# Binder design review: bacteriophage Gp15 protein

The target was the bacteriophage Gp15 protein from Eubacteriales.

Target sequence: MIGILPTGLDIGGISYPIETDYRNILVFLAACNDPDFTAAEKLEILMKRLYRDGFYEIPQEHMEEAILRAKWFVDCGQEDDDKKPARKVMDWEQDEPILFPAINKVAGMETRAVPYIHWWTFSGYFMEIEEGTFSTVLGIRQKKAKGKKLEKWEQEFYRNNKKLCDVKRRYTEEEQAEIEYWNKLLG

Starting minibinder: MKKKSKQERLKDLEKGYEAGPLDPKTSKALEEFLEEFPDDKDEVENFLNRIRIGGILFNRKKK

Predicted starting complex, target first:
């Protein structure tokens, strides 16, 4: 419906209320940056946060639809082609200190200080982020991911802000154990 | 060295917005569900991987 933000999802002819505050979705997005969570665990985090108690009432025969409707909600009602190549350009935990000032400028308020903002409204603020620190960092990451050369001013920014620009590598427990083994051996 | 458990990491992310810990029975049921539906399994897994990468969700509209 034009002008109406979704607060429920229709699954198998039944309307399920959902938790639409953006913080619930950010928890899921941040958990997805953690390489130790399995696909099933990431899905559990999303489904339980979105449907809450209603998750346990979804019949097994409707679970596939419920998952696809949750995906639709996270994607702000947009159809996605998940076959496109993906490049790591953002980490929700690392980028929070530069992201929220940019979001807040668009919103005209401290979005973390209010009790509720619908996920689609928050996503709209994100889409309208103006030029600044966050957009510069993101642009540099995108160019580096594509193998493109940085402009002179971008090179200077990168040199002075390397920790902001470089996405922190997150290791699985297995990878971390291997690093520690080799560090002991070589050290 | 010491790495926080998955439950501890989830709890840290949730501070103030809790939905409960990962439940091994629920995780296992969802894992089995994903294996039974191969047509949608790839789409769901690709979605979750895209979200892990972060930038695609917000860059899609710019082009």
């Amino acid at each position: 419906m034009i002008g109406i933000l979704p607060t429920g999802l229709d699954i198998g002819g039944i309307s399920y209320p959902i938790e639409t505050d953006y913080r619930n979705i950010l928890v899921f997005l941040a958990a997805c940056n953690d390489p130790d969570f399995t696909a099933a665990e990431k899905l559990e985090i999303l489904m339980k946060r979105l449907y809450r108690d209603g998750f346990y009432e979804i019949p097994q025969e409707h679970m596939e639809e419920a998952i696809l409707r949750a995906k639709w909600f996270v994607d702000c009602g947009q159809e996605d082609d998940d076959k496109k190549p993906a490049r790591k350009v953002m980490d929700w935990e690392q980028d929070e200190p530069i992201l929220f000032p940019a979001i807040n400028k668009v919103a005209g308020m401290e979005t973390r200080a209010v009790p509720y903002i619908h996920w689609w409204t928050f996503s709209g603020y994100f889409m309208e982020i103006e030029e600044g620190t966050f957009s510069t960092v993101l642009g540099i990451r995108q160019k580096k991911a594509k193998g493109k050369k940085l402009e002179k001013w971008e090179q200077e920014f990168y040199r002075n802000n390397k920790k902001l620009c470089d996405v922190k590598r997150r290791y699985t427990e297995e990878e971390q154990a291997e690093i520690e083994y080799w560090n002991k051996l070589l050290g | 060295m010491k790495k926080k458990s998955k439950q501890e990491r989830l709890k840290d992310l949730e501070k103030g917005y809790e939905a409960g810990p990962l439940d091994p029975k629920t995780s296992k049921a969802l894992e089995e569900f994903l294996e039974e539906f191969p047509d949608d399994k790839d789409e769901v897994e690709n979605f979750l991987n895209r979200i892990r990468i972060g930038g695609i969700l917000f860059n899609r509209k710019k082009k």

All structures and changes in binding described here were computed predictions, not measurements.

## 1. R9->K and L13->A

With R9->K and L13->A in helix 1, this candidate ranked worse than the starting design. Lysine kept the arginine's salt bridges to target D34 and D36. L13 had rested against target A30, A31 and E93, whereas alanine only grazed V27. That lost packing was the likelier cause, although the substitutions were not separated. Neither was kept.

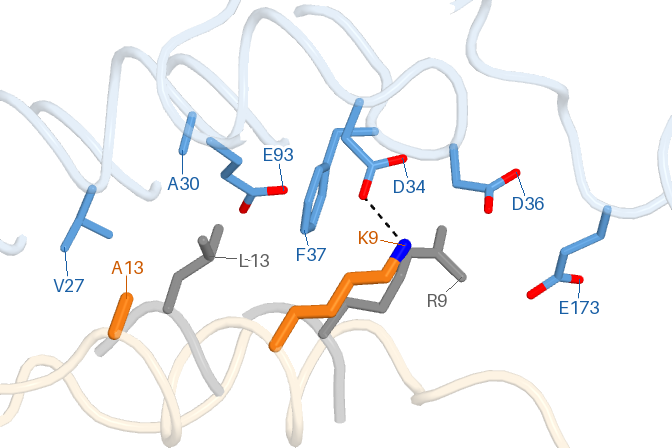
R9->K and L13->A near target V27, A30, D34 and D36, with old side chains gray, new ones orange and target residues blue. Here and below, any dashes link polar atoms that lie close in one sampled model; only those that persist from model to model count as bonds in the text.

## 2. A19->E and L22->H

The loop substitutions A19->E and L22->H underperformed in silico and were dropped. Position 19 traded contact with target R49 for a negative charge near target D53. Leucine had nestled among target F37, E41, E44 and I45, but histidine offered only a hydrogen bond to E44, and the binder shifted. Charge repulsion and lost nonpolar contact were both plausible costs.

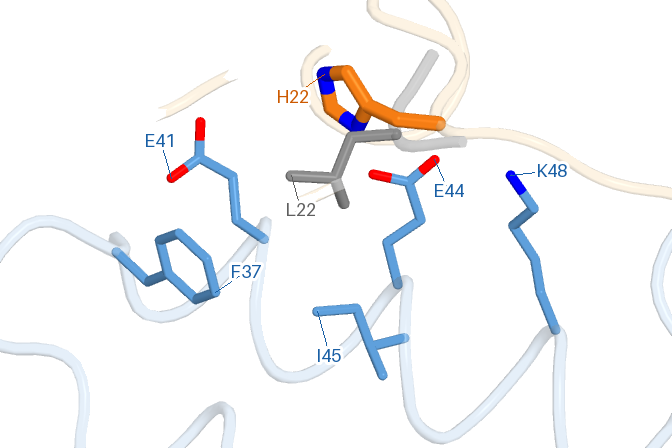
L22->H beside target F37, E41, E44 and I45.

## 3. T26->H

On its own, T26->H in helix 2 ranked worse, so threonine stayed. It had touched target E44 and F55; histidine kept E44, left F55 and reached Y56 and K48, hydrogen-bonding to the latter. Elsewhere, binder Y17 lost its packing against target R23. The larger ring may have disturbed the wider fit despite its new contacts.

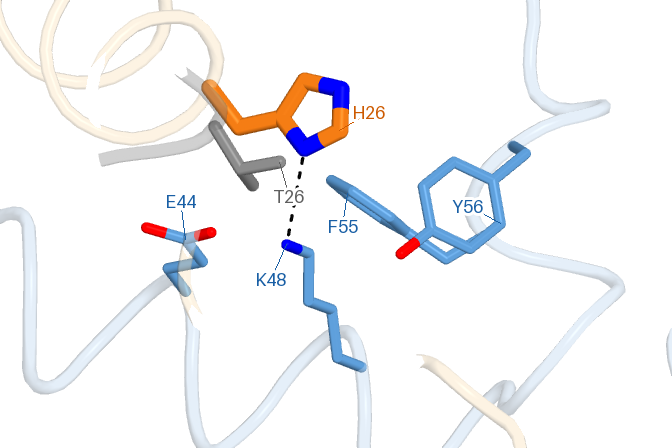
T26->H among target E44, K48, F55 and Y56.

## 4. L22->S and T26->L

Pairing L22->S with T26->L gave a candidate that ranked far worse than the start. It could not be placed reliably on the target, leaving its contacts unknown. Small, polar serine probably could not replace leucine against target F37 and I45, but the added bulk at binder position 26 may also have mattered.

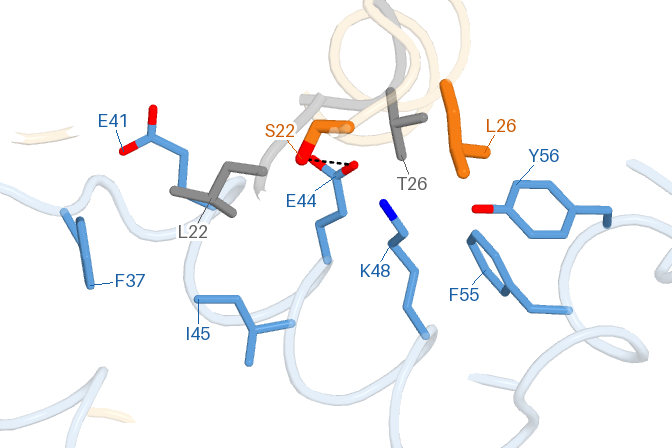
L22->S and T26->L with target F37, E44, I45 and F55.

## 5. F47->R and R50->Y

In helix 3, F47->R and R50->Y underperformed heavily in silico, and no dependable complex emerged. F47 had occupied a largely nonpolar site formed by target F28, L46, K71 and V74. R50, though near target K71, had made salt bridges with D75, D80 and D82. Placing a charge in the first site and removing one from the second could each have hurt. Both substitutions were discarded.

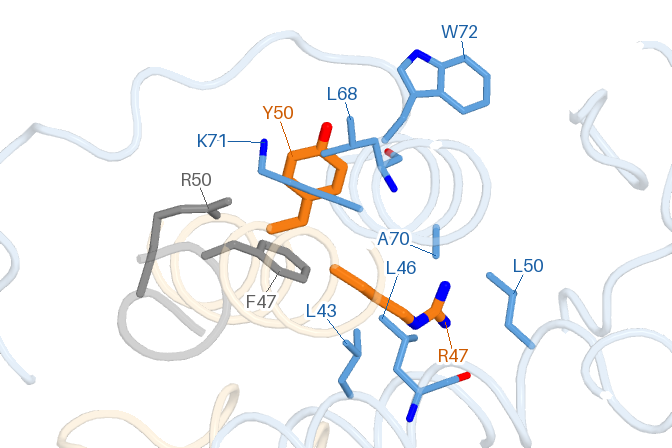
F47->R and R50->Y laid onto the earlier design's pose, near target L43, L46, K71 and W72.

## 6. T26->K and F58->Y

The candidate carrying T26->K and, in the C-terminal loop, F58->Y ranked worse. Lysine lay against target F55 and Y56 but gave up threonine's contact with E44. Tyrosine met target V89 and Q142 instead of F126, perhaps because its hydroxyl favored more polar surroundings. Either move could have been responsible, and the start remained the best design so far.

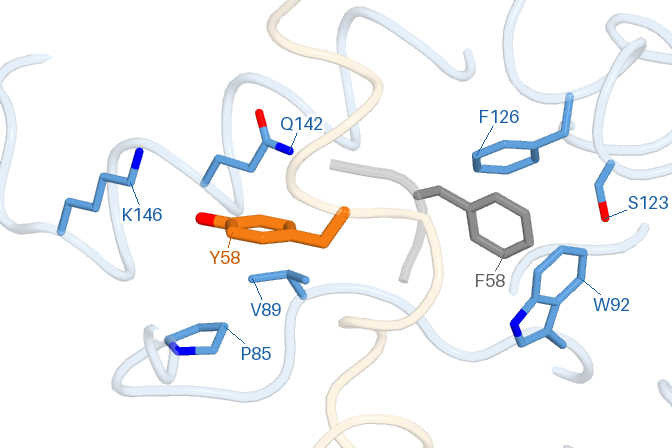
F58->Y with target V89, F126 and Q142.

## 7. F33->R

The single substitution F33->R in helix 2 outperformed the starting design in silico. Phenylalanine had leaned on target M63, E64 and I67. Arginine kept the M63 and E64 contacts and added a hydrogen bond to the backbone of target Q60, while binder F37 also reached E64. A long side chain with a positive, hydrogen-bonding tip appeared to suit this partly acidic surface. This candidate became the best design so far.

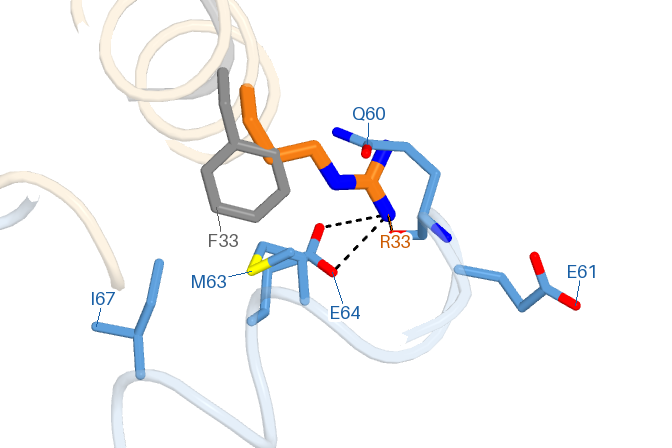
F33->R beside target Q60, M63, E64 and I67.

## 8. R9->K and I56->M

Adding R9->K and I56->M produced a candidate that ranked better, and both were carried forward. K9 retained the salt bridges to target D34 and D36, added one to E173 and touched F37. In the C-terminal loop, isoleucine had scarcely reached target W119, whereas methionine settled against L29, V74 and W119. Its longer, flexible chain plausibly fitted that nonpolar patch more fully, but neither substitution could be credited alone.

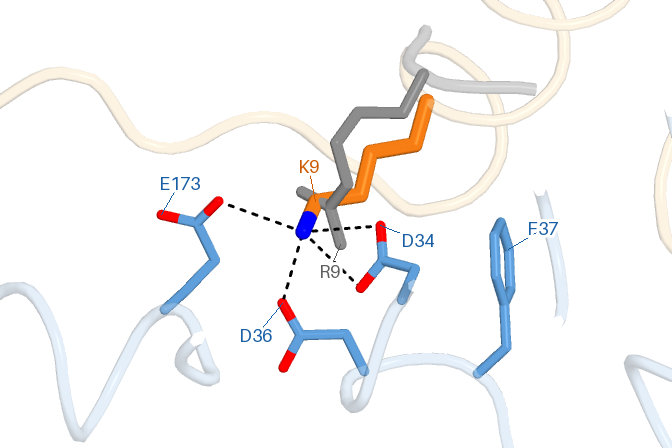
R9->K near target D34, D36, F37 and E173.

## 9. D23->G and F47->W

Together, D23->G and F47->W ranked far worse than the best design so far and were dropped. The local contacts did not explain so large a fall: glycine kept the backbone hydrogen bond to target E44, and tryptophan kept phenylalanine's neighbors while hydrogen-bonding to target D75. Binder R50, however, lost its salt bridge to D75. A looser loop or crowding by the larger ring may have contributed.

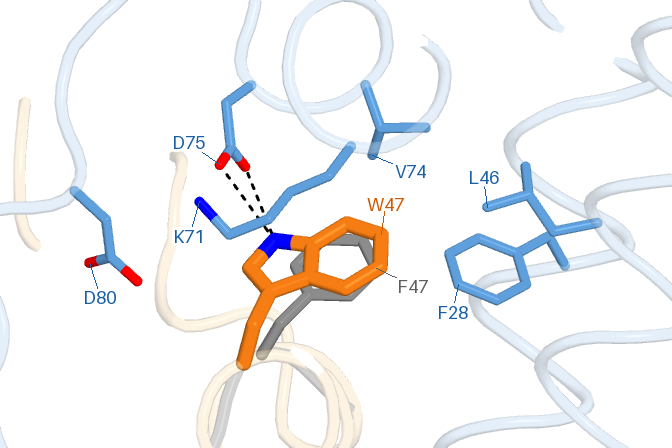
F47->W among target F28, L46, K71, V74 and D75.

## 10. D23->S and L57->K

The loop substitutions D23->S and L57->K underperformed by a wide margin in silico and were not kept. Serine preserved the backbone hydrogen bond to target E44. L57 had lain against target C76 and F126, but lysine found no lasting partner. The binder shifted, and its I53 lost a backbone hydrogen bond with target V89. A charge on this nonpolar patch was the more visible problem, though serine could have shared the blame.

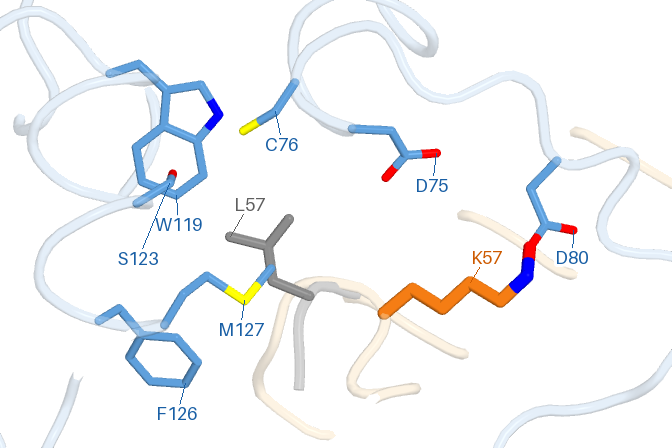
L57->K near target C76, W119 and F126.

## 11. R33->F

Reverting position 33 with R33->F ranked worse. Arginine had hydrogen-bonded to the backbones of target Q60 and E61; phenylalanine, whose ring cannot donate such bonds, sat against E64 and I67 instead. This agreed with candidate 7 and suggested that polar contacts served better here than aromatic packing. R33 stayed.

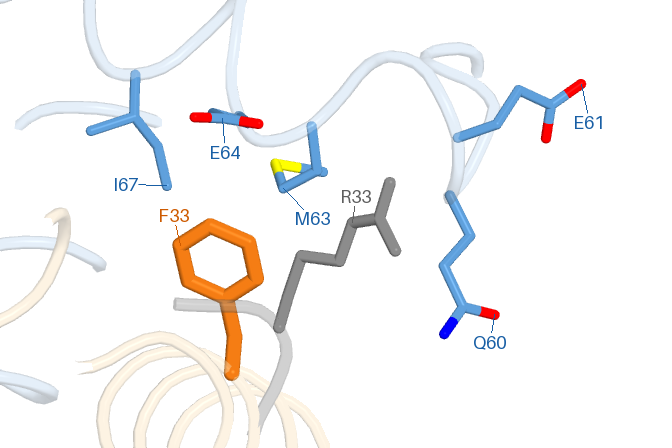
R33->F beside target Q60, E61, E64 and I67.

## 12. R33->F and D40->L

When R33->F was combined with D40->L in helix 3, the candidate ranked about level with the best design so far and was not adopted. Phenylalanine again forfeited the hydrogen bonds to the target backbone. Aspartate had touched target E64 and L68, with its charge close to that of E64; leucine kept both contacts, removed the like charge and reached I67. Since R33->F alone had ranked worse, D40->L appeared to offset its cost.

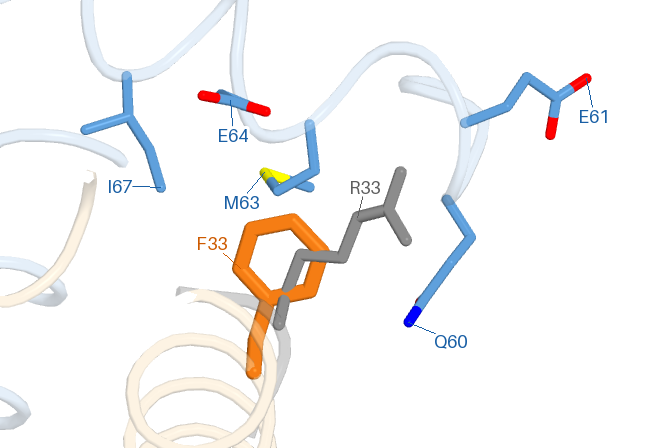
R33->F with target Q60, E61, M63, E64 and I67.

## 13. D23->N and F58->L

With D23->N and F58->L, the design ranked far worse, and neither was retained. No trustworthy binding arrangement was predicted. Previously, the backbone of binder D23 had bonded to target E44, and binder F58 had contacted target F126 and L138. Losing the aspartate's charge or the broad aromatic face might have mattered, but the cause remained unresolved.

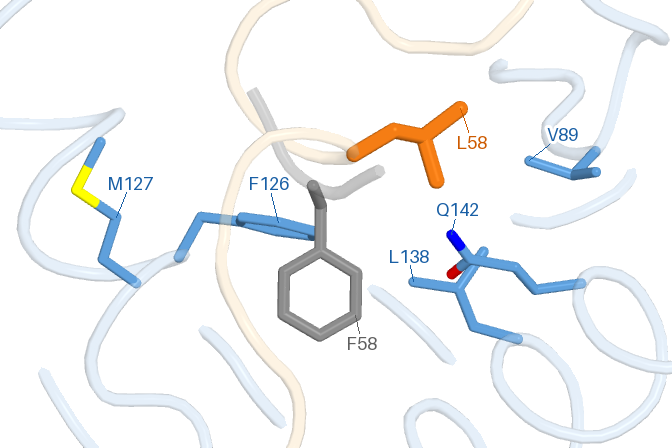
F58->L near target V89, F126 and L138.

## 14. S27->Q and R60->E

The pair S27->Q and R60->E strongly underperformed in silico and was set aside, its position on the target uncertain. In helix 2, S27 had fitted against target A40 and hydrogen-bonded to E44, while binder R60 had no consistent partner. Glutamine may have been too long for the serine's site, although an effect of the charge reversal could not be excluded.

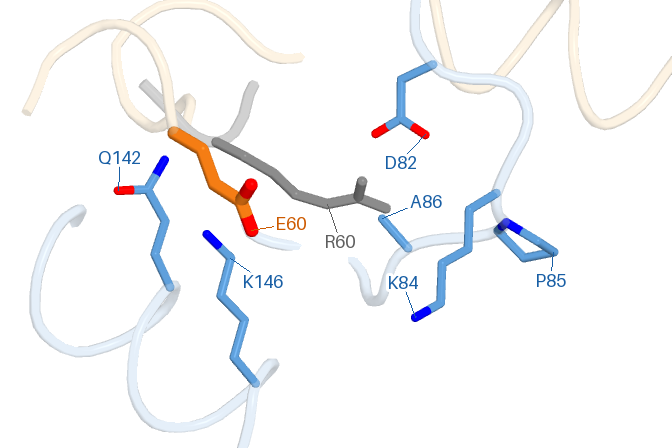
R60->E laid onto the earlier design's pose, near target D82, K84, Q142 and K146.

## 15. L22->N and D23->R

Changing adjacent loop residues with L22->N and D23->R also ranked far worse, leaving the best design so far unchanged. The prediction was too uncertain to assign contacts. Like histidine and serine before it, asparagine put a polar group where leucine had covered target F37 and I45. Arginine might also have been repelled by the target's nearby K48, R49 and R52.

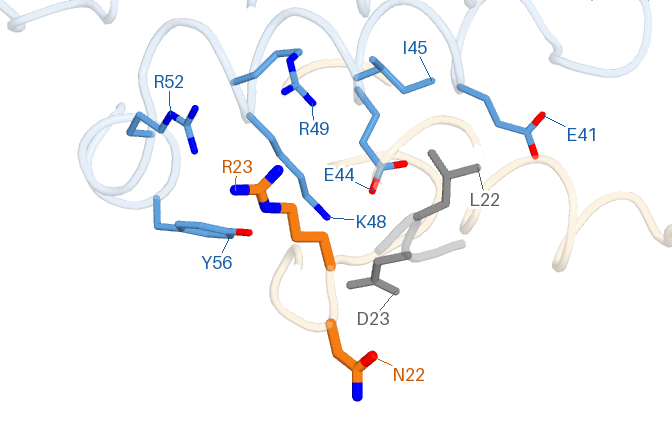
L22->N and D23->R laid onto the earlier design's pose, near target E44, I45, K48 and R52.

## 16. L34->A and K62->F

A candidate with L34->A and K62->F underperformed severely in silico and was dropped. It had no reliable placement on the target. L34 in helix 2 had touched target I67, whereas K62 in the binder's tail had made no stable contact. Shortening the leucine may have removed support for the interface or the binder's own fold; the new phenylalanine's part was unknown.

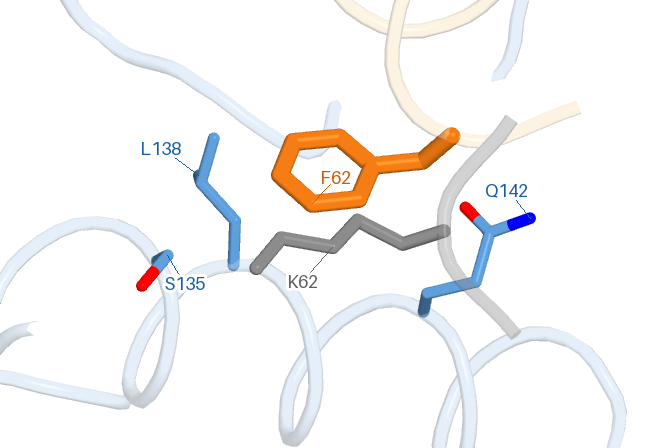
K62->F with target S135, L138 and Q142.

## 17. I53->Y

The ranking was essentially unchanged by I53->Y in helix 3, so isoleucine stayed. Both residues lay along target R87 and K88 and formed a backbone-to-backbone hydrogen bond with V89. Tyrosine exchanged target A86 for K84 and P85 and added a backbone bond with M90, without evident benefit. This site may have depended more on backbone pairing than on side-chain size.

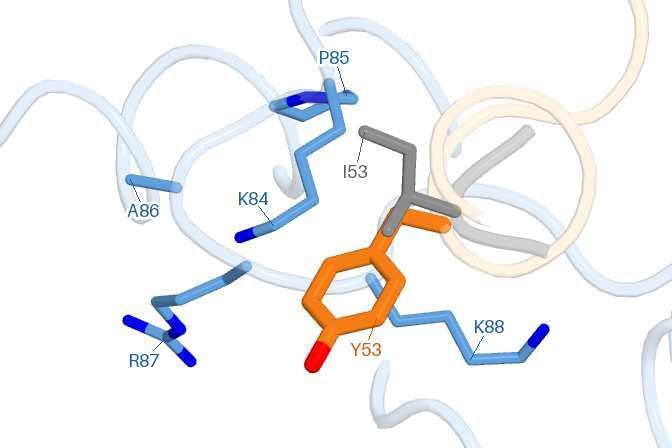
I53->Y along target K84, P85, A86, R87 and K88.

## 18. K9->R and D40->L

The combination of K9->R and D40->L outperformed the best design so far in silico, and both were kept. Arginine maintained lysine's salt bridges to target D34, D36 and E173. Leucine again removed the negative charge beside target E64 and fitted against E64, I67 and L68, this time with binder R33 in place. Candidates 11 and 12 pointed to leucine as the likelier contributor, though K9->R was not tested alone.

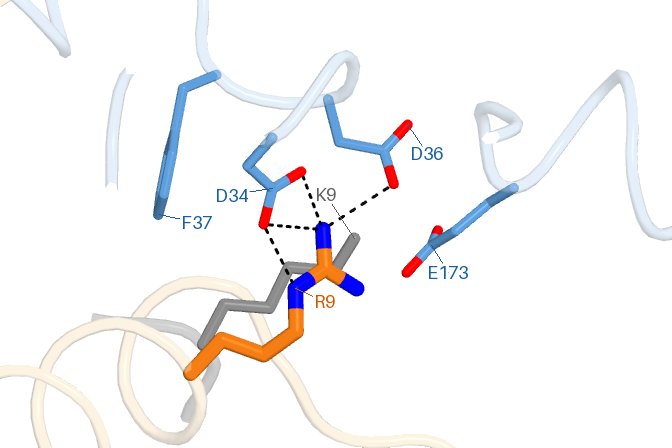
K9->R near target D34, D36, F37 and E173.

## The best design and what the target favors

Candidate 18 was the best overall. It ranked far better than the start, with a confidently predicted interface. It carried F33->R, D40->L and I56->M, position 9 having returned to arginine.

Final sequence: MKKKSKQERLKDLEKGYEAGPLDPKTSKALEERLEEFPDLKDEVENFLNRIRIGGMLFNRKKK

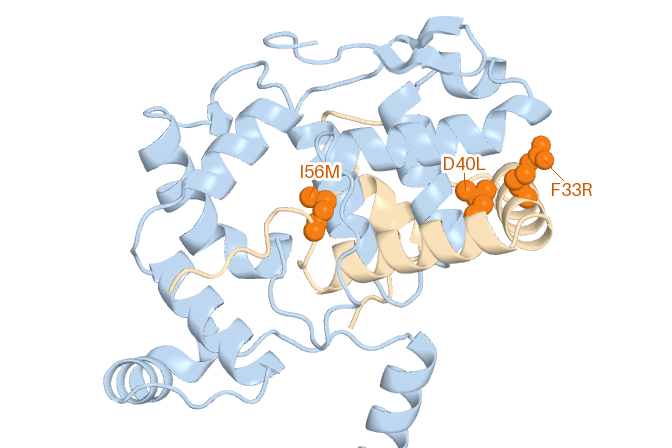
The final complex, with the target pale blue, the binder pale orange and side chains that differ from the start as orange spheres.

The predictions most clearly favored arginine over phenylalanine at binder position 33, where it hydrogen-bonded to target Q60, and leucine over aspartate at position 40, beside target E64, I67 and L68. Threonine was preferred to histidine at position 26. Every leading design had arginine or lysine at position 9, facing target D34 and D36, while position 53 accepted isoleucine or tyrosine with its backbone paired to target V89.

The remaining preferences came from paired substitutions and were less certain. Better-ranked designs kept nonpolar side chains at binder L13 (against target A30 and A31), L22 (target F37 and I45), L34 (target L43 or I67) and F47 (target F28, L46 and V74). Binder M56, L57 and F58 covered the patch around target C76, W119 and F126. Polar support came from binder D23 and S27 at target E44, and from binder R50 at target D75.

Overall, the predictions favored avoiding polar or charged side chains at binder positions 22, 47 and 57, truncation at 13 and 34, replacement of D23, and extra bulk at 26, 27 and 47.